The surface this binder covers is a patch of β-strands and neighbouring loops on a putative SPP1-family phage head-tail adaptor from Rhizobiaceae. Aromatic and aliphatic side chains lie in the middle of the patch, with charged ones around them. The binder is a nanobody, numbered sequentially along its chain rather than by an antibody scheme. All structures and binding changes here come from a computational model, and none is measured.

Target sequence: MRTDTIDPGRMTARMELERPVDTPDGQGGISRAFVSAGALWTLIEPRVALITERAGEKIEHLEHDVWIRHRTDVSVGMRFRKGARLLAILSAFDPDESRRYLVCRCRETLR

Starting nanobody: QVQLVESGGGLVQAGGTLKLSCAASGSISSFNYLAWYRQAPGKQRELVASIVLNVLTDYADSVKGRFTISKDNAENTLYLRMNSLKPEDTAVYYCKAVKILRRGAESYWGQGTQVTVSS

Predicted starting complex, target first:
Amino acid sequence: MRTDTIDPGRMTARMELERPVDTPDGQGGISRAFVSAGALWTLIEPRVALITERAGEKIEHLEHDVWIRHRTDVSVGMRFRKGARLLAILSAFDPDESRRYLVCRCRETLR
Amino acid sequence: QVQLVESGGGLVQAGGTLKLSCAASGSISSFNYLAWYRQAPGKQRELVASIVLNVLTDYADSVKGRFTISKDNAENTLYLRMNSLKPEDTAVYYCKAVKILRRGAESYWGQGTQVTVSS
Repeated sequence: MRTDTIDPGRMTARMELERPVDTPDGQGGISRAFVSAGALWTLIEPRVALITERAGEKIEHLEHDVWIRHRTDVSVGMRFRKGARLLAILSAFDPDESRRYLVCRCRETLR
Repeated sequence: QVQLVESGGGLVQAGGTLKLSCAASGSISSFNYLAWYRQAPGKQRELVASIVLNVLTDYADSVKGRFTISKDNAENTLYLRMNSLKPEDTAVYYCKAVKILRRGAESYWGQGTQVTVSS
């Protein structure tokens, strides 16, 4: 039986990586859906909470740095999902250029 | 601006133990990623051990079970305890620290310390 400490709560999560798929909507625009690119372990570092206004409504955003094992198929426009929680990927970079990790800078919009 | 200085290297017989230290001129707790690398003559620099966000440690397969990475925030020092040393562990050992910024990252390398394991 393993006795190691379970993730101390907020820094490791199993999430689904999702890729956008754009299709024409028949009216000159685009319909966007998301398809799975697989599940993976993430280590989430919360960074900042931001509030913006849109049409008089306050919208809260959380920014996270999400650490994953290095992979080449992550790009802007993809997202991490866990249930209703969605983390949009704004950028991704290898923090030490060793090809072991990828840091994804993400934004989560709250109501 | 942050300086990293390795120490604790030297000549040791196979099967021996060494403890490397990497002293930081600033607060070591501010770094998101801390690591030890090594480079043997004629080979590429390779990761030996790392700590990510004070939570995740990782080791090269060749050193698992023999080497332990740790740090002391109060002393601003990163450590590598090396047990059961083998001649193939002979290399210059470097510490590395990475701080994630709002835009990009800053990385810092130490100057290296020589470890020589004789048979």

At the start, the binder's CDR1 and CDR2 gather around the target's Trp67 and Tyr101, while CDR3 reaches the target's Phe93, Pro95, Asp96 and Arg105. Each trial is compared with the reference, meaning the best design so far.

## Trial 1: S50A and L56G

The model suggests that S50A with L56G leaves affinity far lower than before. Both sit in CDR2, where Leu56 rests against the target's Tyr101 and Ser50 only grazes it. The variant has no reliable predicted pose. Glycine removes a hydrophobic side chain and loosens the backbone, which could explain the loss, although S50A may share the blame.

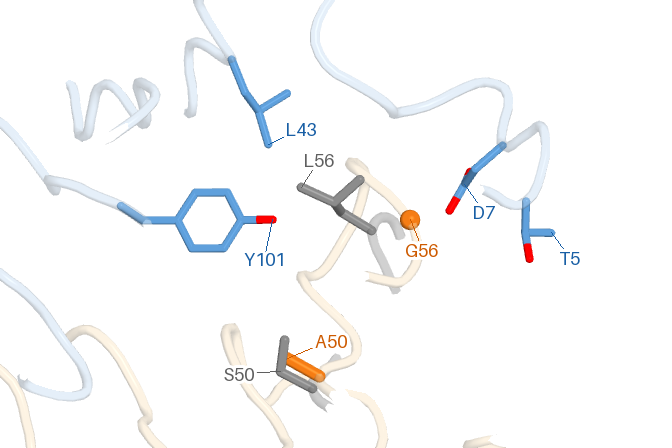
L56G and S50A near the target's Leu43 and Tyr101, with old side chains in gray, new ones in orange and target residues in blue. Each close-up shows one of several predicted models, with close polar atoms joined by dashes; the text follows the consensus of the predictions, so the two can differ.

## Trial 2: N32Q and L101G

Predicted binding under N32Q and L101G is improved. In CDR1, Gln32 keeps the asparagine's hydrogen bond to the target's Glu45 and its contact with Trp67, and the longer side chain now packs against Glu45 too. In CDR3, Gly101 keeps the hydrogen bond to the target's Arg105, which needs only backbone.

The binder's Ile100 also gains a backbone hydrogen bond to the target's Arg47, while its Lys96 stops packing against the target's Asp96. Extra reach in CDR1 or extra freedom in CDR3 could be responsible. Both substitutions enter the reference.

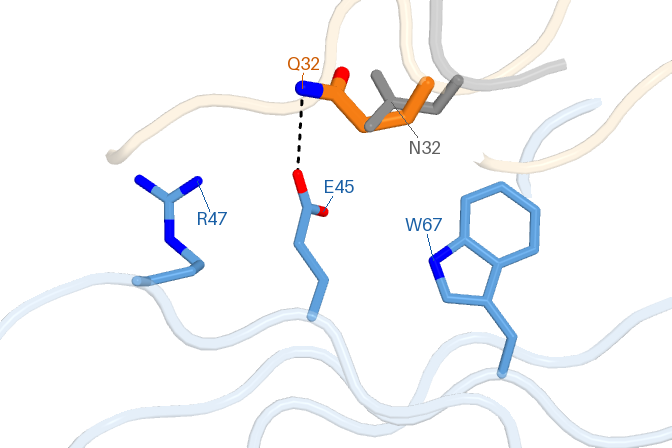
N32Q with the target's Glu45, Arg47 and Trp67.

## Trial 3: L56F and R102F

Within the binder, the L56F and R102F changes do not appreciably alter predicted affinity. Phe56 extends the leucine's contact with the target's Tyr101 to Leu43 and Trp67, but the binder's Leu53 loses its own contact with Trp67, so packing may simply be redistributed. In CDR3, Phe102 makes the same backbone hydrogen bond to the target's Arg105 as the arginine does. Neither substitution is kept.

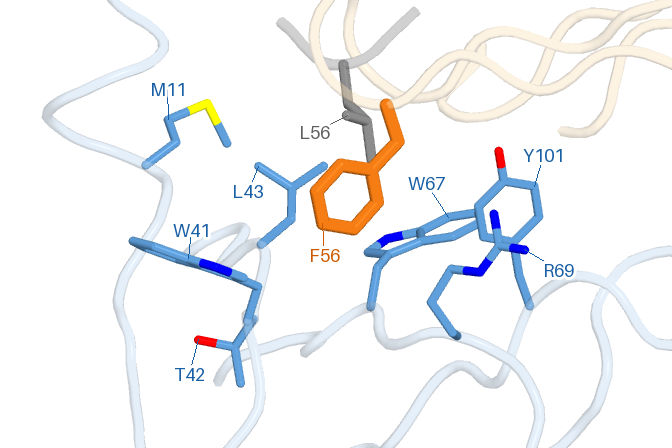
L56F among the target's Leu43, Trp67 and Tyr101.

## Trial 4: V55M and I100Y

The V55M and I100Y substitutions sharply reduce predicted affinity. In the reference, the binder's Val55 brushes the target's Arg10 and Leu43, and Ile100 sits against the target's Trp67, Phe93 and Val103. The model cannot place the variant with confidence. A tyrosine may be too bulky for that hydrophobic site, but the longer methionine could also interfere. The reference stands.

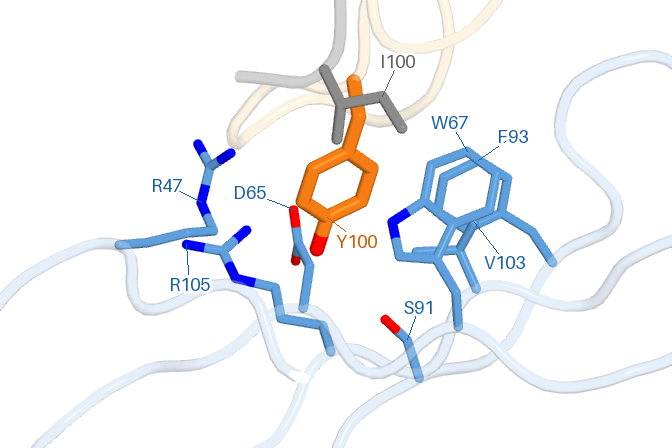
I100Y with the target's Trp67, Phe93 and Val103.

## Trial 5: Y59Q and I100L

Variant Y59Q with I100L, assessed against the target, shows essentially no change in predicted affinity. Leu100 retains the isoleucine's contacts with the target's Trp67, Phe93 and Val103 and adds Asp65, though the backbone hydrogen bond to Arg47 goes. An aliphatic side chain of the same size appears to fit. CDR2 position 59 only skims the target's Arg100, whether tyrosine or glutamine. The pair is set aside.

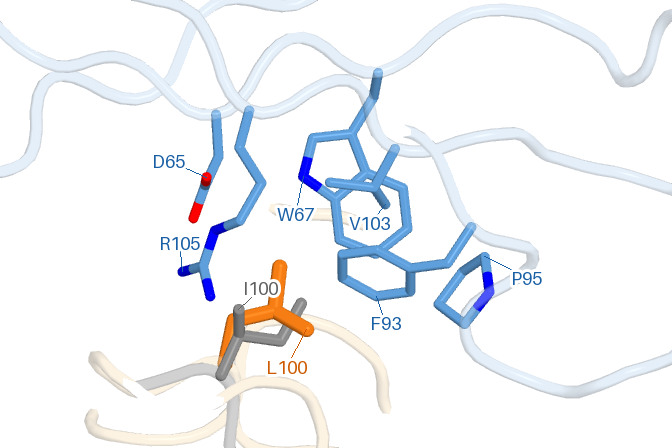
I100L with the target's Asp65, Trp67, Phe93 and Val103.

## Trial 6: Y33Q and I100D

My expectation from the model is that Y33Q with I100D greatly weakens binding. The reference's Tyr33, in CDR1, lies against the target's Trp67, Asp96 and Tyr101 and hydrogen-bonds to Asp96. Glutamine gives up that ring, while aspartate at binder position 100 brings a charge to a hydrophobic site near the target's Asp65. Either could be costly, and no dependable pose emerges to help separate them.

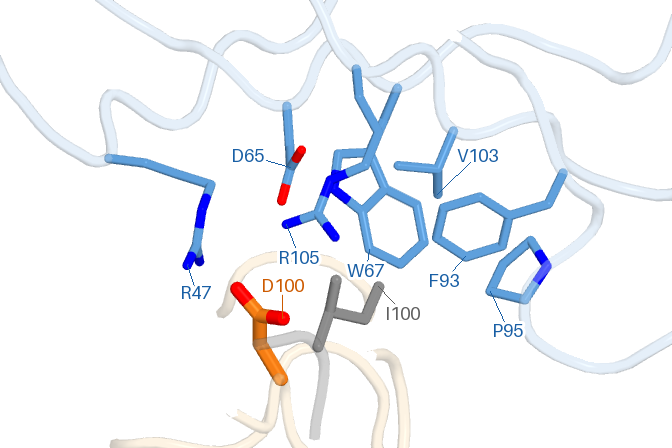
I100D, laid onto the earlier design's pose, near the target's Asp65, Trp67 and Phe93.

## Trial 7: L53V and V55H

The model suggests that L53V with V55H leaves affinity much lower than before. In the reference, CDR2's Leu53 lies across the target's Leu43, Glu45 and Trp67. Valine shortens that reach, and histidine puts a larger, polar ring at binder position 55, beside the target's Arg10 and Leu43. The pose becomes uncertain. This is another loss involving a larger residue at 55, though again with a partner substitution.

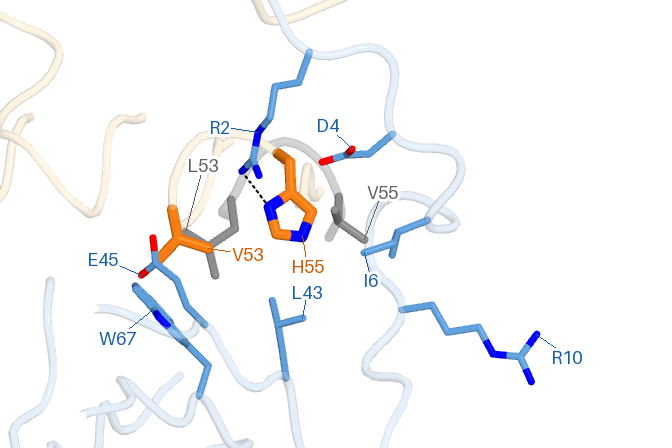
L53V and V55H with the target's Arg10, Leu43, Glu45 and Trp67.

## Trial 8: Y33K

Predicted binding under Y33K is severely impaired. No trustworthy pose is found, and this time a single substitution is responsible. Lysine might seem a natural partner for the target's Asp96, but a flexible, charged chain cannot supply the flat surface that tyrosine offers the target's Trp67 and Tyr101. The likely lesson is that the ring matters, so Tyr33 stays.

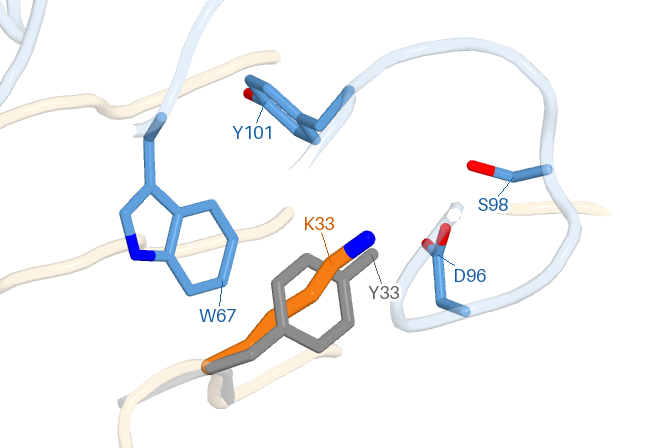
Y33K, laid onto the earlier design's pose, with the target's Trp67, Asp96 and Tyr101.

## Trial 9: T57I and V98I

Within the binder, the T57I and V98I changes increase predicted affinity. In CDR3, Val98 hardly reaches the target's Pro95, whereas Ile98, one carbon larger, packs against both Pro95 and Asp96. CDR2 position 57 has no stable contact before or after.

Other contacts shift as well. The binder's Lys96 packs against the target's Asp96 again, as Tyr33 lets go of it, and Val55 settles against the target's Leu43. The binder's Asp58 trades its salt bridge with the target's Arg100 for a hydrogen bond to Tyr101. Better filling at 98 is the most visible explanation, but it is not isolated from T57I. Both are carried forward.

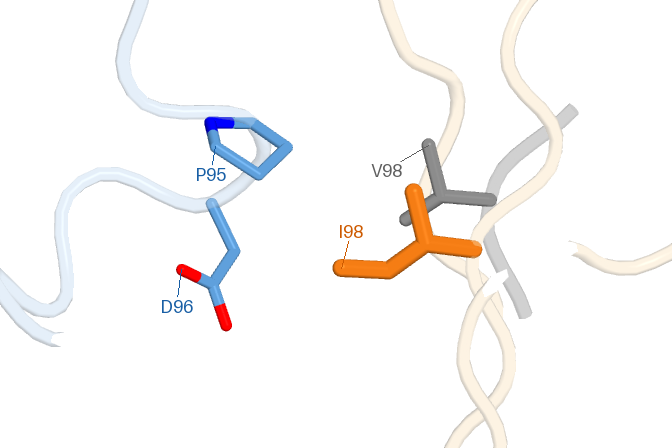
V98I beside the target's Pro95 and Asp96.

## Trial 10: I100W and R103L

The I100W and R103L substitutions strongly reduce predicted affinity, leaving no convincing pose. The binder's Arg103, in CDR3, has no persistent target contact, so suspicion falls mainly on Trp100, which must fit where isoleucine meets the target's Trp67 and Phe93. Crowding would agree with the tyrosine result, although neither aromatic is tested alone. The reference is unchanged.

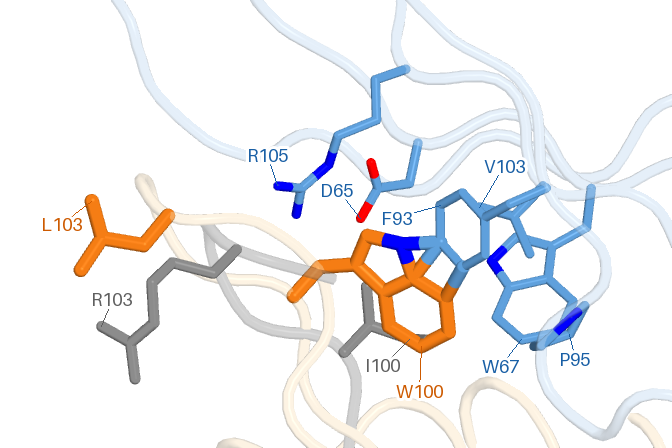
I100W and R103L, with the target's Trp67, Phe93 and Val103.

## Trial 11: L53Y

Variant L53Y shows a large loss in predicted affinity for the target. Leucine fits against the target's Leu43, Glu45 and Trp67, but with tyrosine the model finds no settled arrangement. This single substitution suggests that the site is particular about shape, and that a long, rigid ring cannot stand in for a branched aliphatic chain. Leu53 stays.

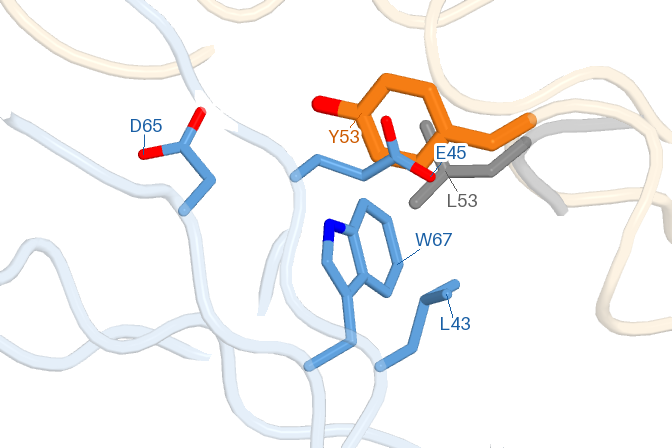
L53Y with the target's Leu43, Glu45 and Trp67.

## Trial 12: D58E

My reading of the model is that D58E strengthens binding. Glu58, in CDR2, keeps the aspartate's salt bridge with the target's Arg69 and hydrogen bond to Tyr101. The new contact is elsewhere, a salt bridge from the binder's framework residue Asp61 to the target's Arg2. The extra methylene may let the same charge meet its partners with better geometry. D58E joins the reference.

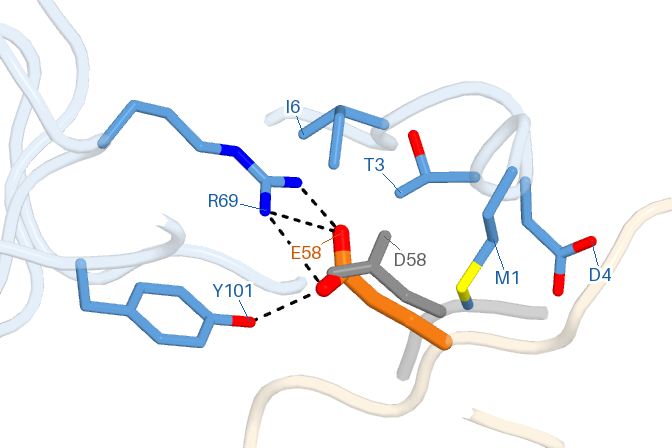
D58E with the target's Arg69 and Tyr101.

## Trial 13: R103Q

The model suggests that R103Q leaves affinity about where it was. Arginine and glutamine at this CDR3 position both make only glancing contact with the target's Arg105. Removing a positive charge near another might be expected to help, but the side chain seems too peripheral to matter. The reference keeps Arg103.

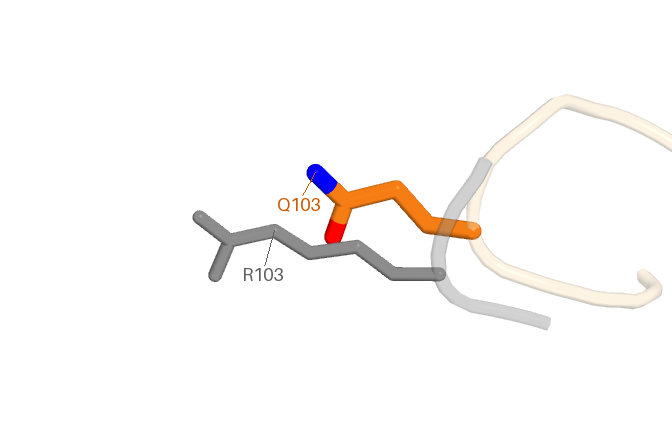
R103Q, with no target residue close enough to be drawn.

## Trial 14: Y33L and I57T

Predicted binding under Y33L and I57T is impaired. The reference's Tyr33 now packs only against the target's Tyr101, and Leu33 touches both Tyr101 and Trp67, so touching more residues need not mean a better fit. Thr57 gives up the isoleucine's faint contact with the target's Arg10. The binder's Ile98 also leaves the target's Pro95, and its Asp61 loses the bridge to Arg2. Either the missing ring or the reversal at 57 could be responsible, and neither is kept.

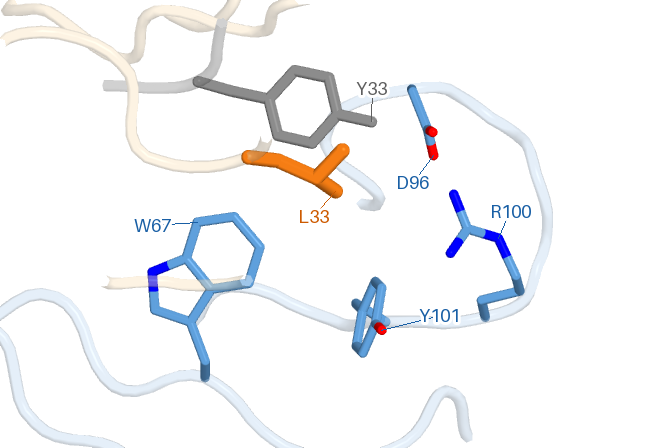
Y33L with the target's Trp67 and Tyr101.

## Trial 15: V52L and S107M

Within the binder, the V52L and S107M changes leave predicted affinity much the same. Leu52, in CDR2, meets the target's Leu43, Trp67 and Tyr101 just as valine does. Met107, in CDR3, packs against the target's Asp96, which serine only grazes. The bridge from the binder's Asp61 to the target's Arg2 disappears without a net penalty, so it may be dispensable or offset here. The reference stands.

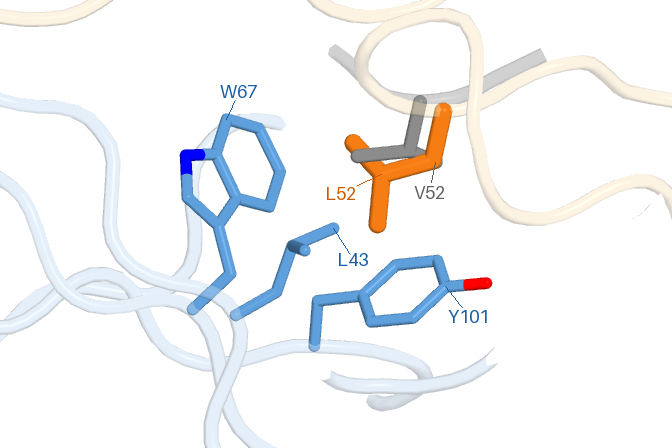
V52L with the target's Leu43, Trp67 and Tyr101.

## Trial 16: L53V and S107Y

The L53V and S107Y substitutions reduce predicted affinity. Val53 still reaches the target's Leu43, Glu45 and Trp67, and Tyr107 packs against the target's Asp96. However, the binder's Leu56 loses the target's Tyr101, and its Asp61 loses Arg2. A shorter residue at 53 may reseat CDR2, though Tyr107 could contribute. Because L53V holds a pose here, V55H probably adds to the larger loss in trial 7. The pair is dropped.

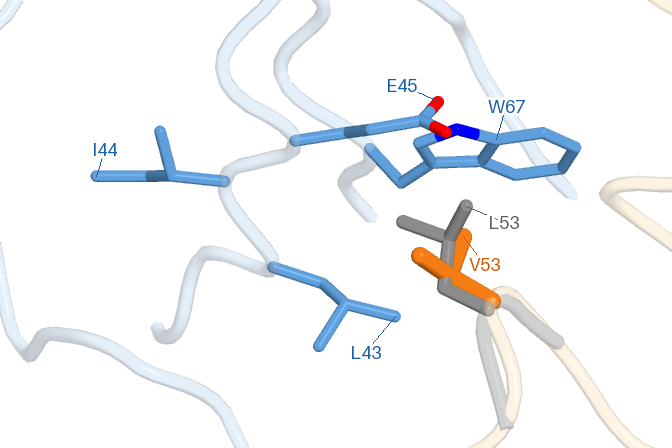
L53V with the target's Leu43, Glu45 and Trp67.

## Trial 17: Y33V

Variant Y33V shows a loss in predicted affinity for the target. Valine touches the target's Trp67 but no longer reaches Tyr101. The binder's Val52, Asp61 and Ile98 also lose contact with the target's Leu43, Arg2 and Pro95, respectively. Together with the other replacements at 33, this suggests that the tyrosine ring helps seat the surrounding interface. It remains in the reference.

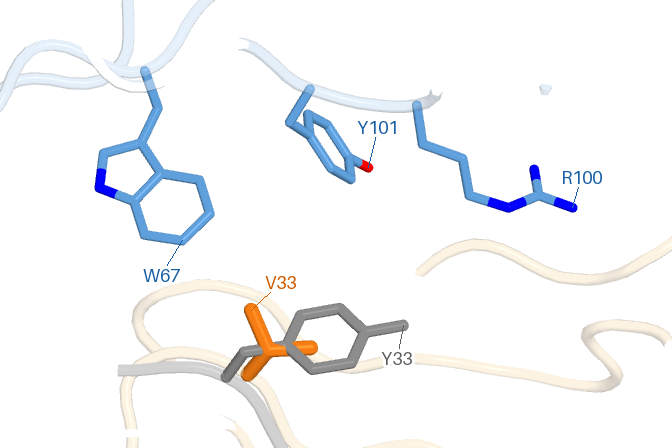
Y33V with the target's Trp67 and Tyr101.

## Trial 18: I57K and G101L

My expectation from the model is that I57K with G101L leaves binding about unchanged. Lys57 packs against the target's Thr5 and Ile6, where isoleucine only brushes Arg10. Leu101 keeps the backbone hydrogen bond to the target's Arg105, but the binder's Ile100 loses its bond to Arg47, and Asp61 its bridge to Arg2. Gains and losses may cancel, and the pair is not adopted.

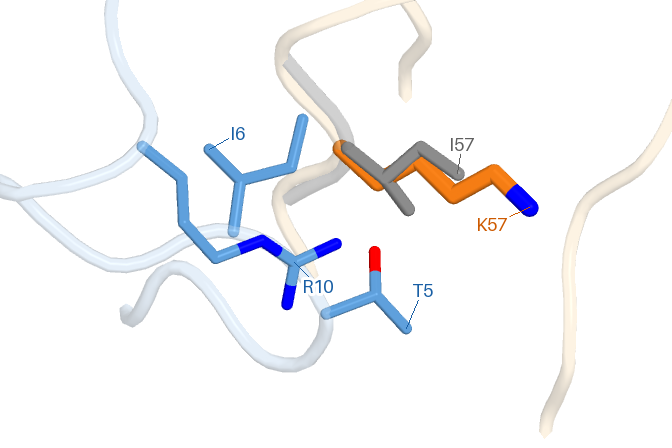
I57K with the target's Thr5, Ile6 and Arg10.

## What this target wants from a binder

The best design is the reference from trial 12, carrying N32Q, T57I, D58E, V98I and L101G. Its interface is modelled with confidence, and it is predicted to bind far better than the starting nanobody.

Final nanobody: QVQLVESGGGLVQAGGTLKLSCAASGSISSFQYLAWYRQAPGKQRELVASIVLNVLIEYADSVKGRFTISKDNAENTLYLRMNSLKPEDTAVYYCKAIKIGRRGAESYWGQGTQVTVSS

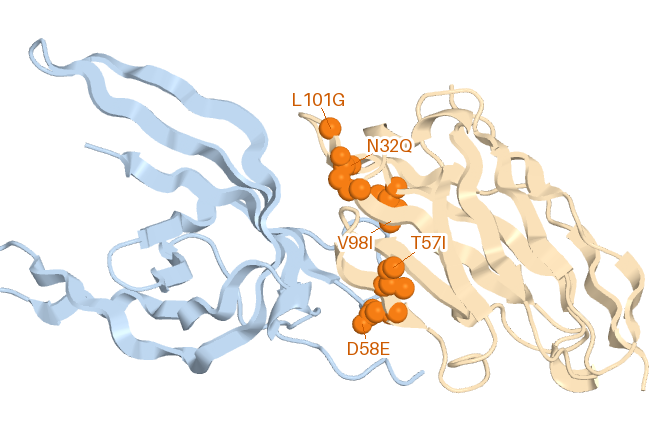
The final complex, with the target in pale blue, the binder in pale orange and the side chains that differ from the start as orange spheres.

The predictions favor a closely fitted hydrophobic core over the target's Leu43, Trp67, Phe93 and Tyr101. On the binder, that means tyrosine at 33, leucine at 53, valine or leucine at 52, leucine or phenylalanine at 56, and isoleucine or leucine at 100.

Around that core, they favor slightly longer side chains of unchanged chemistry. Glu58 facing the target's Arg69 and Tyr101 has the clearest support. Gln32 against the target's Glu45 and Ile98 against Pro95 each arrive in a favorable pair. Binder positions 101 and 102 hold the target's Arg105 through backbone and appear tolerant of different side chains.

The predictions argue most directly against replacing the binder's Tyr33 with lysine or valine, or its Leu53 with tyrosine. On evidence from paired substitutions only, they also discourage valine at 53, larger residues at 55, glycine at 56, and aromatic or acidic side chains at 100.